User: What chemical problem does this site on GemA, a protein from Campylobacterales, pose for a nanobody?

Target: MQDVTKAQIKAIHTLKSRLNLPQDHYEAMLIRYGVESSKFLTSREATLLIKELKNLERKQLKEAVKSEDCKCSKSQLDWIADLWVKTSKDKDFEALRWFIKKITGKLYLYPETMTHKEANKVINALKGWKAKVHLRDGALAVTQ

Starting nanobody: EVQLVESGGGLVQAGGSLRLSCVASGISLSDKSLAWYRQPPGNERDWVATIFHGWMFYADSVKGRFTVSRDNAKNTLYLQMNSLEPEDTATYYCWDYRNRIWGQGTLVTVSS

Expert: The site mixes greasy helical side chains with charged loops, so a binder must cover hydrophobic surface while satisfying polar groups that lose their water. None of these binders has been made or assayed, and all structures and outcomes are predictions. Numbering runs sequentially along each chain, not by an antibody scheme.

User: Comment on whether Gly54→Thr + Phe57→Met + Asn99→Ser in the binder favours or disfavours binding.

Expert: The starting design has no reliable pose from which to read contacts. The mutant favours predicted binding and is carried forward. In CDR2, Met57 rests against target Ala81, Val85 and Phe93, and Thr54 grazes target Glu112; Ser99 in CDR3 makes no lasting contact. Flexible methionine may suit that hydrophobic patch, but no substitution can be credited alone.

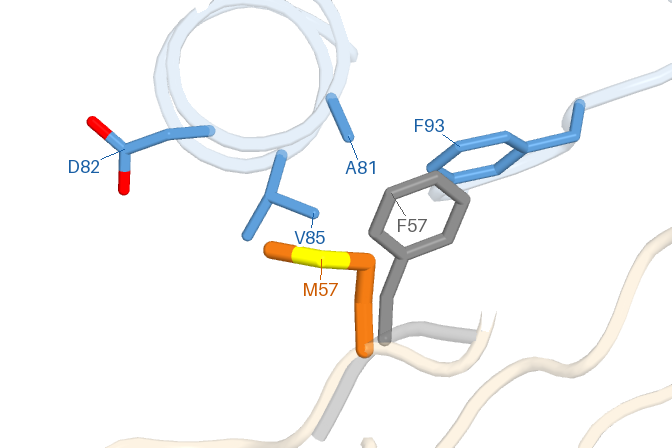
Phe57→Met, with the old side chain gray, the new one orange, and target residues including Ala81, Val85 and Phe93 blue. These views use one predicted model apiece and draw its polar contacts as dashes; the description keeps to bonds found in a majority of the models.

User: Describe the change in predicted affinity from Asp31→Gly + Phe52→His + Thr54→Ser.

Expert: Asp31 in CDR1 hydrogen-bonds to target Tyr110, Phe52 in CDR2 lies against target Phe93, Arg97 and Pro111, and Thr54 brushes target Glu112. Predicted affinity falls sharply, leaving no dependable pose. Lost phenyl packing may contribute, though the three effects are entangled.

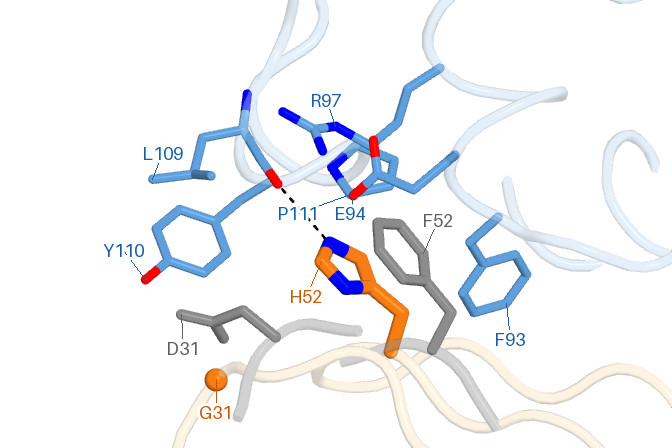
Phe52→His and Asp31→Gly near target Phe93, Arg97 and Tyr110.

User: Is Ser33→Leu + Thr50→Val + Tyr97→Phe likely to harm binding?

Expert: All three original residues hydrogen-bond to the target: Ser33 (CDR1) to Asp92 and the Phe93 backbone, Thr50 (CDR2) to the Lys91 backbone, and Tyr97 (CDR3) to the Asp90 and Lys91 backbones. Yes, it is predicted to be very harmful. No clear pose remains, perhaps because each substitution strips a hydroxyl from beside this polar loop.

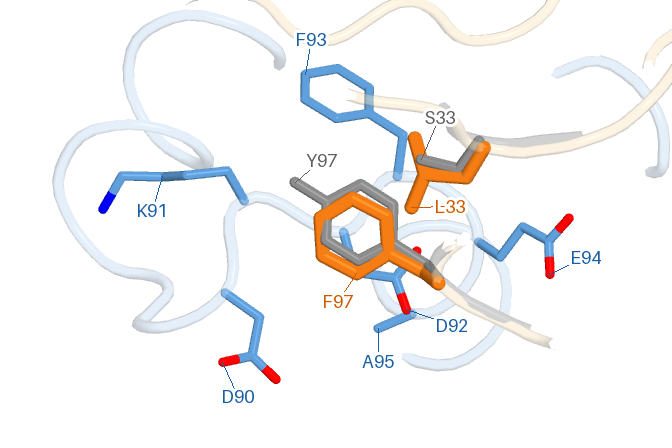
Ser33→Leu and Tyr97→Phe overlaid on the earlier pose, by target Asp90, Lys91 and Asp92.

User: Is binding enhanced by Ser33→Ala alone?

Expert: Besides its two hydrogen bonds, Ser33 touches target Phe93. No, predicted binding is greatly diminished, and the pose becomes uncertain. Alanine removes only the hydroxyl, which suggests that those bonds matter.

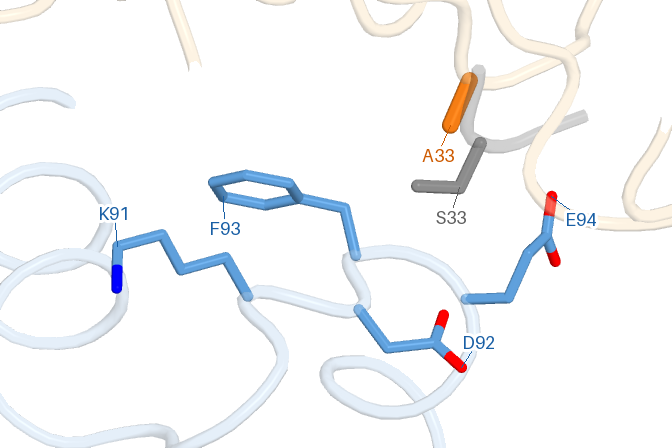
Ser33→Ala beside target Asp92 and Phe93.

User: How would binding shift if the binder took on Tyr97→Gly?

Expert: Tyr97 leans on target Asp90 and Asp92 while bonding to that loop's backbone. Binding is expected to weaken greatly, with no settled pose. Glycine offers neither side-chain interaction and may also loosen CDR3.

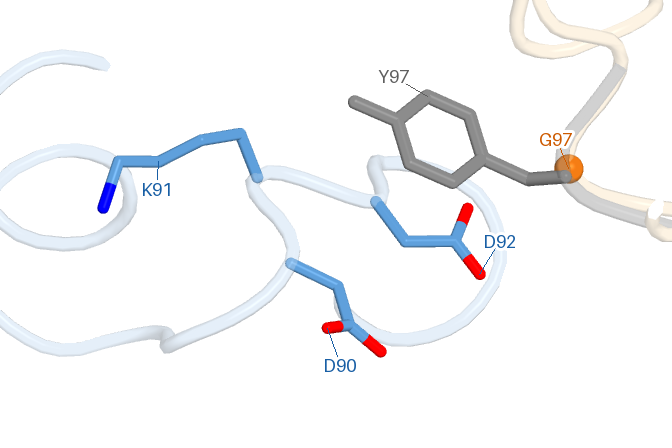
Tyr97→Gly overlaid on the earlier pose, by target Asp90, Lys91 and Asp92.

User: Does Thr50→Met favour or disfavour binding?

Expert: Thr50 bonds to the target's Lys91 backbone and nestles against its Phe93. The substitution strongly disfavours predicted binding, and the binder cannot be placed reliably. Methionine lacks the hydroxyl and is probably too long.

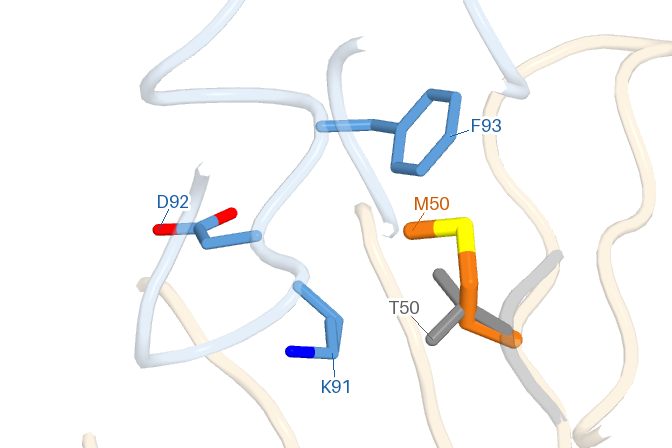
Thr50→Met overlaid on the earlier pose, by target Lys91 and Phe93.

User: What happens to predicted affinity with Thr50→Phe?

Expert: This replaces the same threonine beside target Lys91 and Phe93. Predicted affinity falls steeply, again without a clear pose. An aromatic ring apparently cannot stand in for a small hydrogen-bond donor.

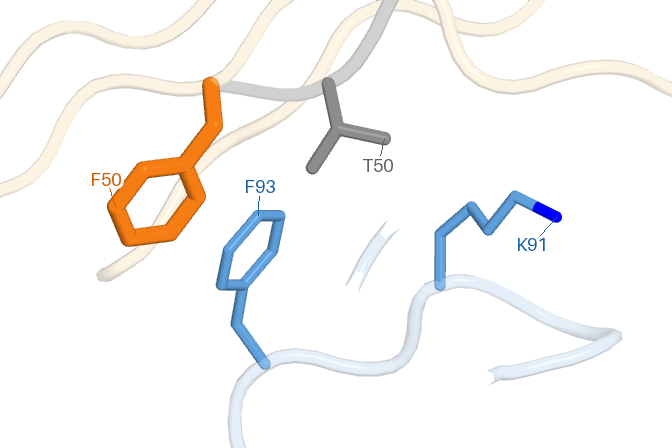
Thr50→Phe beside target Lys91 and Phe93.

User: Is Met57→Leu likely to be harmful?

Expert: Met57 covers target Ala81, Val85 and Phe93. Yes, harm is predicted, though less than with the Thr50 mutants, and the pose is unresolved. Leucine is also hydrophobic, so its shorter, branched shape may be the difficulty.

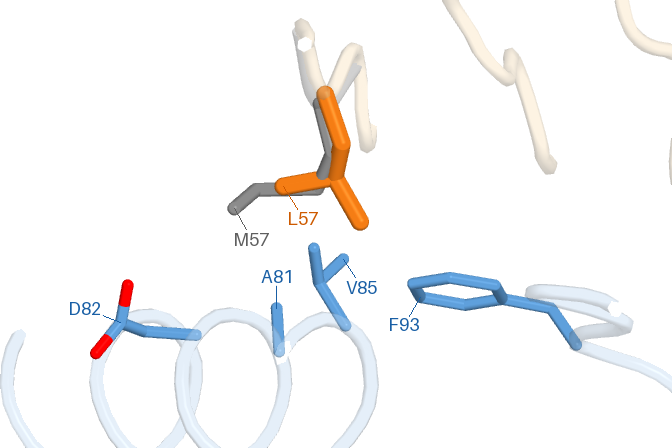
Met57→Leu near target Ala81, Val85 and Phe93.

User: Is binding enhanced in the Met56→Ala mutant?

Expert: Met56 in CDR2 has no consistent target contact. Yes, predicted binding is greatly enhanced, making this the best design so far. Ala56 just grazes target Ala81 and Phe93, while binder Tyr97 loses its bond to the target's Asp90 backbone. These contacts do not explain the gain; less bulk might let CDR2 settle better.

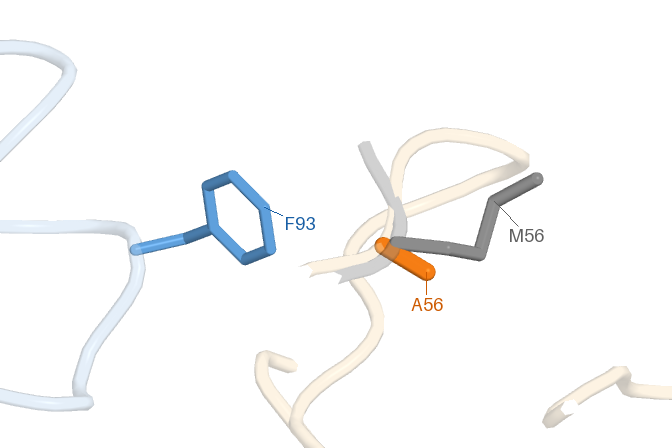
Met56→Ala near target Phe93, with the old binder overlaid on the new pose.

User: How would binding shift if that design took on Ile51→Asp?

Expert: Ile51 in CDR2 only skims target Phe93. Modelled binding weakens severely, and no reliable pose emerges. So slight a contact hardly explains this; isoleucine may instead support the nanobody's own fold, where burying a charge would be costly.

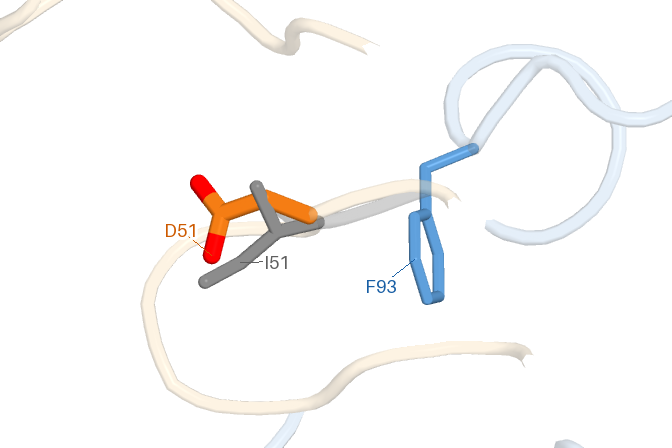
Ile51→Asp overlaid on the earlier pose, by target Phe93.

User: Comment on whether Ser33→His + Ile51→Phe + Ala56→Leu favours or disfavours binding.

Expert: Ser33 bonds to target Asp92 and the Phe93 backbone; Ile51 and Ala56 brush that phenylalanine, and Ala56 also target Ala81. The mutant strongly disfavours predicted binding and has no definite pose. All three side chains grow, so crowding is plausible, alongside loss of the serine hydroxyl.

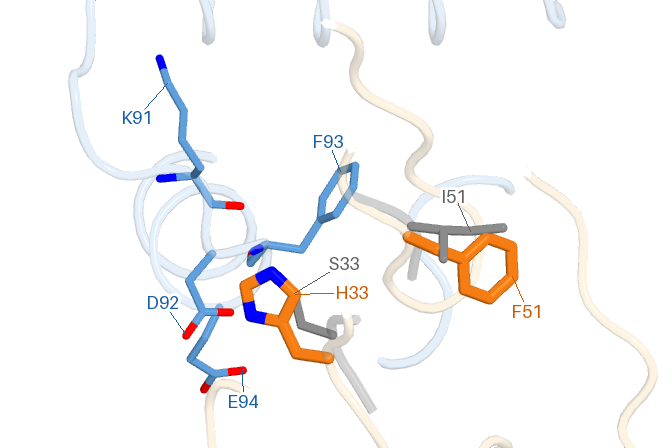
Ser33→His and Ile51→Phe overlaid on the earlier pose, by target Asp92 and Phe93.

User: Describe the change in predicted affinity from Tyr97→Asp.

Expert: Tyr97 now bonds to the target's Lys91 backbone and lies against its Lys91 and Asp92. Predicted affinity falls sharply, although a pose survives. Asp97 sits against target Asp92, probably repelling it, and binder Ser33 loses its bond to that residue. New contacts from binder Asp31 and Phe52 to target Tyr110, and from binder His53 to target Glu112, evidently do not compensate.

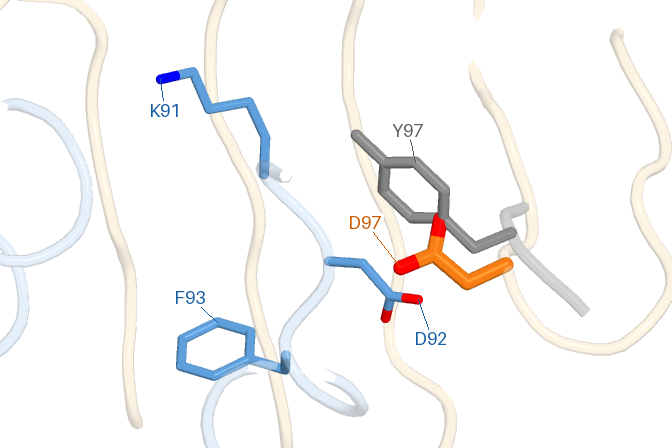
Tyr97→Asp beside target Lys91 and Asp92.

User: Is Met57→Asp likely to harm binding?

Expert: Met57 now contacts target Trp84, Val85, Lys91 and Phe93. Yes, severe harm is predicted, with no trustworthy pose. A carboxylate would probably pay heavily to shed water against this largely nonpolar patch.

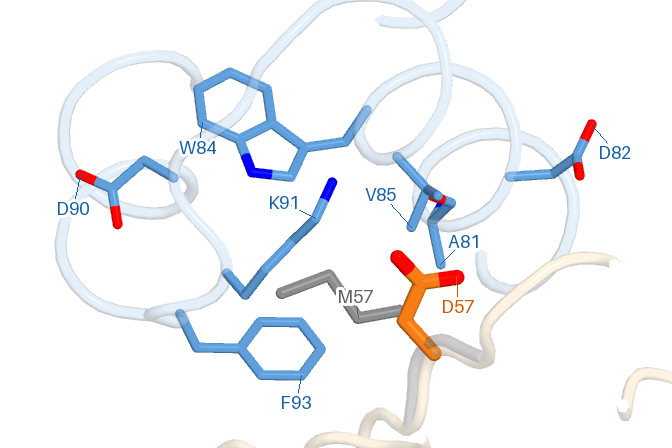
Met57→Asp overlaid on the earlier pose, by target Trp84, Val85 and Phe93.

User: Does Phe52→Asn enhance binding?

Expert: Phe52 spans target Phe93, Arg97 and Pro111. No, computed binding is much diminished, and the pose is indeterminate. Asparagine is probably too short to cover that surface.

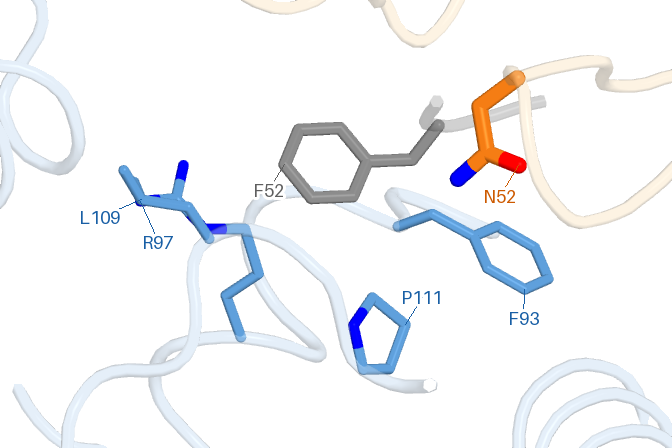
Phe52→Asn near target Phe93, Arg97 and Pro111.

User: How would binding shift with Phe52→Ile?

Expert: The same contacts with target Phe93, Arg97 and Pro111 are at stake. Binding is expected to weaken greatly, with no firm placement. Hydrophobicity alone seems insufficient; reach or flatness may matter.

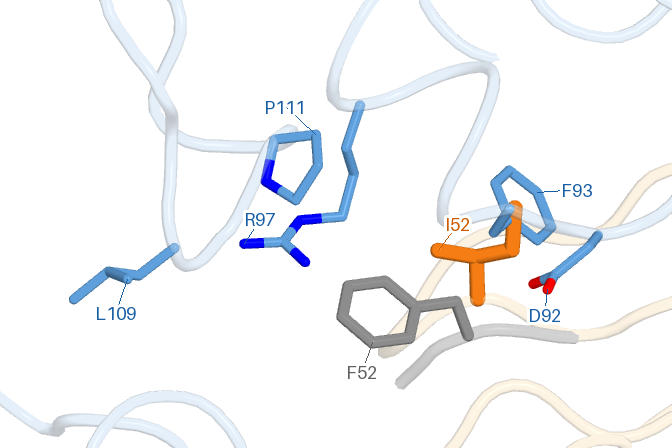
Phe52→Ile overlaid on the earlier pose, by target Phe93, Arg97 and Pro111.

User: Does Phe52→Arg favour or disfavour binding?

Expert: Again this replaces the ring touching target Phe93, Arg97 and Pro111. It favours predicted binding and becomes the best design so far. Arg52 keeps contact with target Phe93 and hydrogen-bonds to the target's Leu109 backbone, despite the like charge of target Arg97 nearby. Binder Asp31 gains a bond to target Tyr110, and binder Thr54 gains bonds to target Glu112. Arginine's long chain and flat tip may preserve packing while adding a donor.

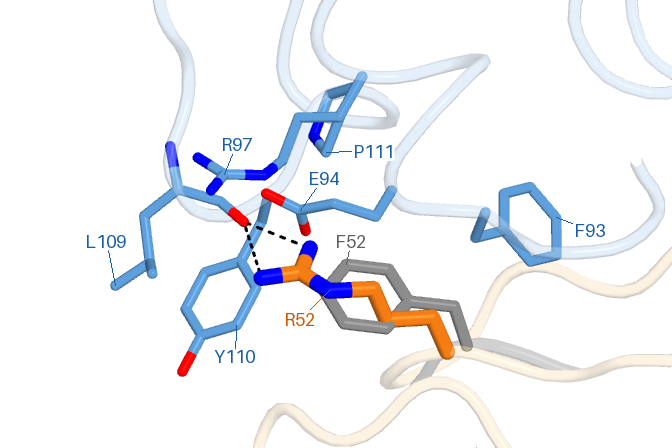
Phe52→Arg near target Phe93, Arg97 and Leu109.

User: Describe the change in predicted affinity when Asp31→Gly is added.

Expert: Asp31 bonds to and rests against target Tyr110. Predicted affinity holds about steady, and the design keeps Asp31. Gly31 makes no lasting contact, while binder Met57 picks up target Ala81. The aspartate's bond seems dispensable, perhaps because water can replace it.

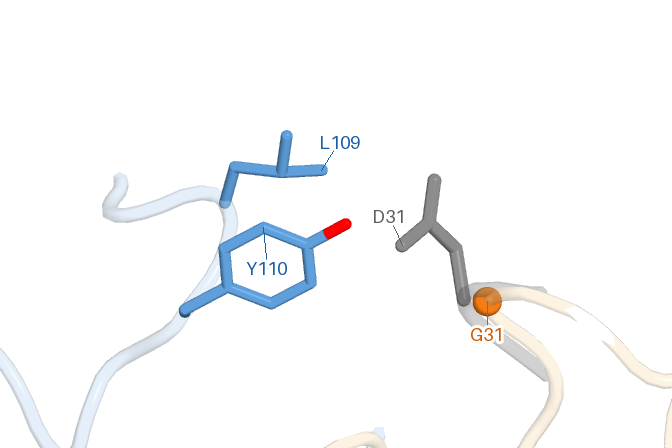
Asp31→Gly near target Leu109 and Tyr110.

User: Is Thr50→Val alone likely to be harmful?

Expert: Thr50 still bonds to the target's Lys91 backbone and touches its Phe93. Yes, it is predicted to be very harmful, leaving no secure pose. Valine has nearly threonine's shape, which points to the missing hydroxyl.

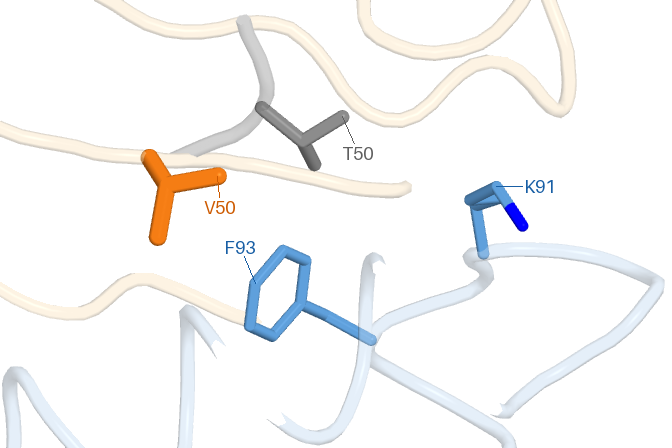
Thr50→Val beside target Lys91 and Phe93.

User: Which design is best overall, and what does this target want?

Expert: The best carries Phe52→Arg + Gly54→Thr + Met56→Ala + Phe57→Met + Asn99→Ser. It has a confidently modelled interface and far better predicted binding than the start.

Final nanobody: EVQLVESGGGLVQAGGSLRLSCVASGISLSDKSLAWYRQPPGNERDWVATIRHTWAMYADSVKGRFTVSRDNAKNTLYLQMNSLEPEDTATYYCWDYRSRIWGQGTLVTVSS

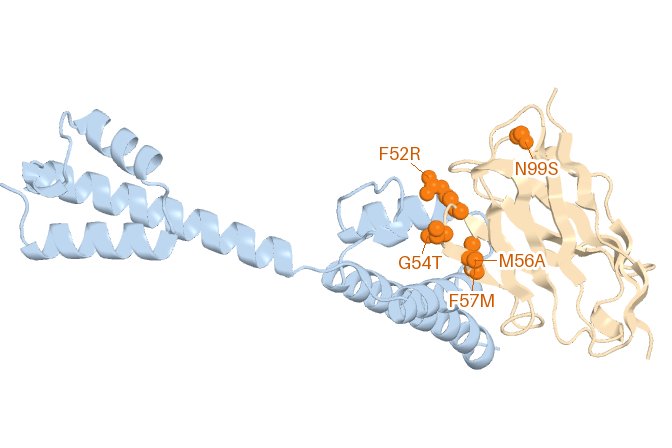
The final complex, with the target pale blue, the binder pale orange, and side chains that differ from the start as orange spheres.

The predictions favour surrounding target Phe93 while hydrogen-bonding to the loop just before it. On the binder, that means small hydroxyl side chains at Ser33 and Thr50, tyrosine at 97, flexible hydrophobic methionine at 57, and a long, flat-ended side chain at 52, preferably arginine. They also favour a small residue at 56 and keeping Ile51, whereas Asp31 appears optional.

Other modelled contacts are never probed alone. Binder Trp55 lies among target Leu77, Ile80, Phe93, Leu96, Ile100 and Pro111, and binder His53 and Thr54 bond to target Glu112. From the framework, Trp47 covers target Val85 and Lys91, and Lys63 forms a salt bridge with target Asp82, although binder Asp60 puts a like charge nearby.

The predictions disfavour losing the hydroxyl at binder position 33 or 50, shortening 52, putting leucine at 57 or glycine at 97, and placing aspartate at 51, 57 or 97.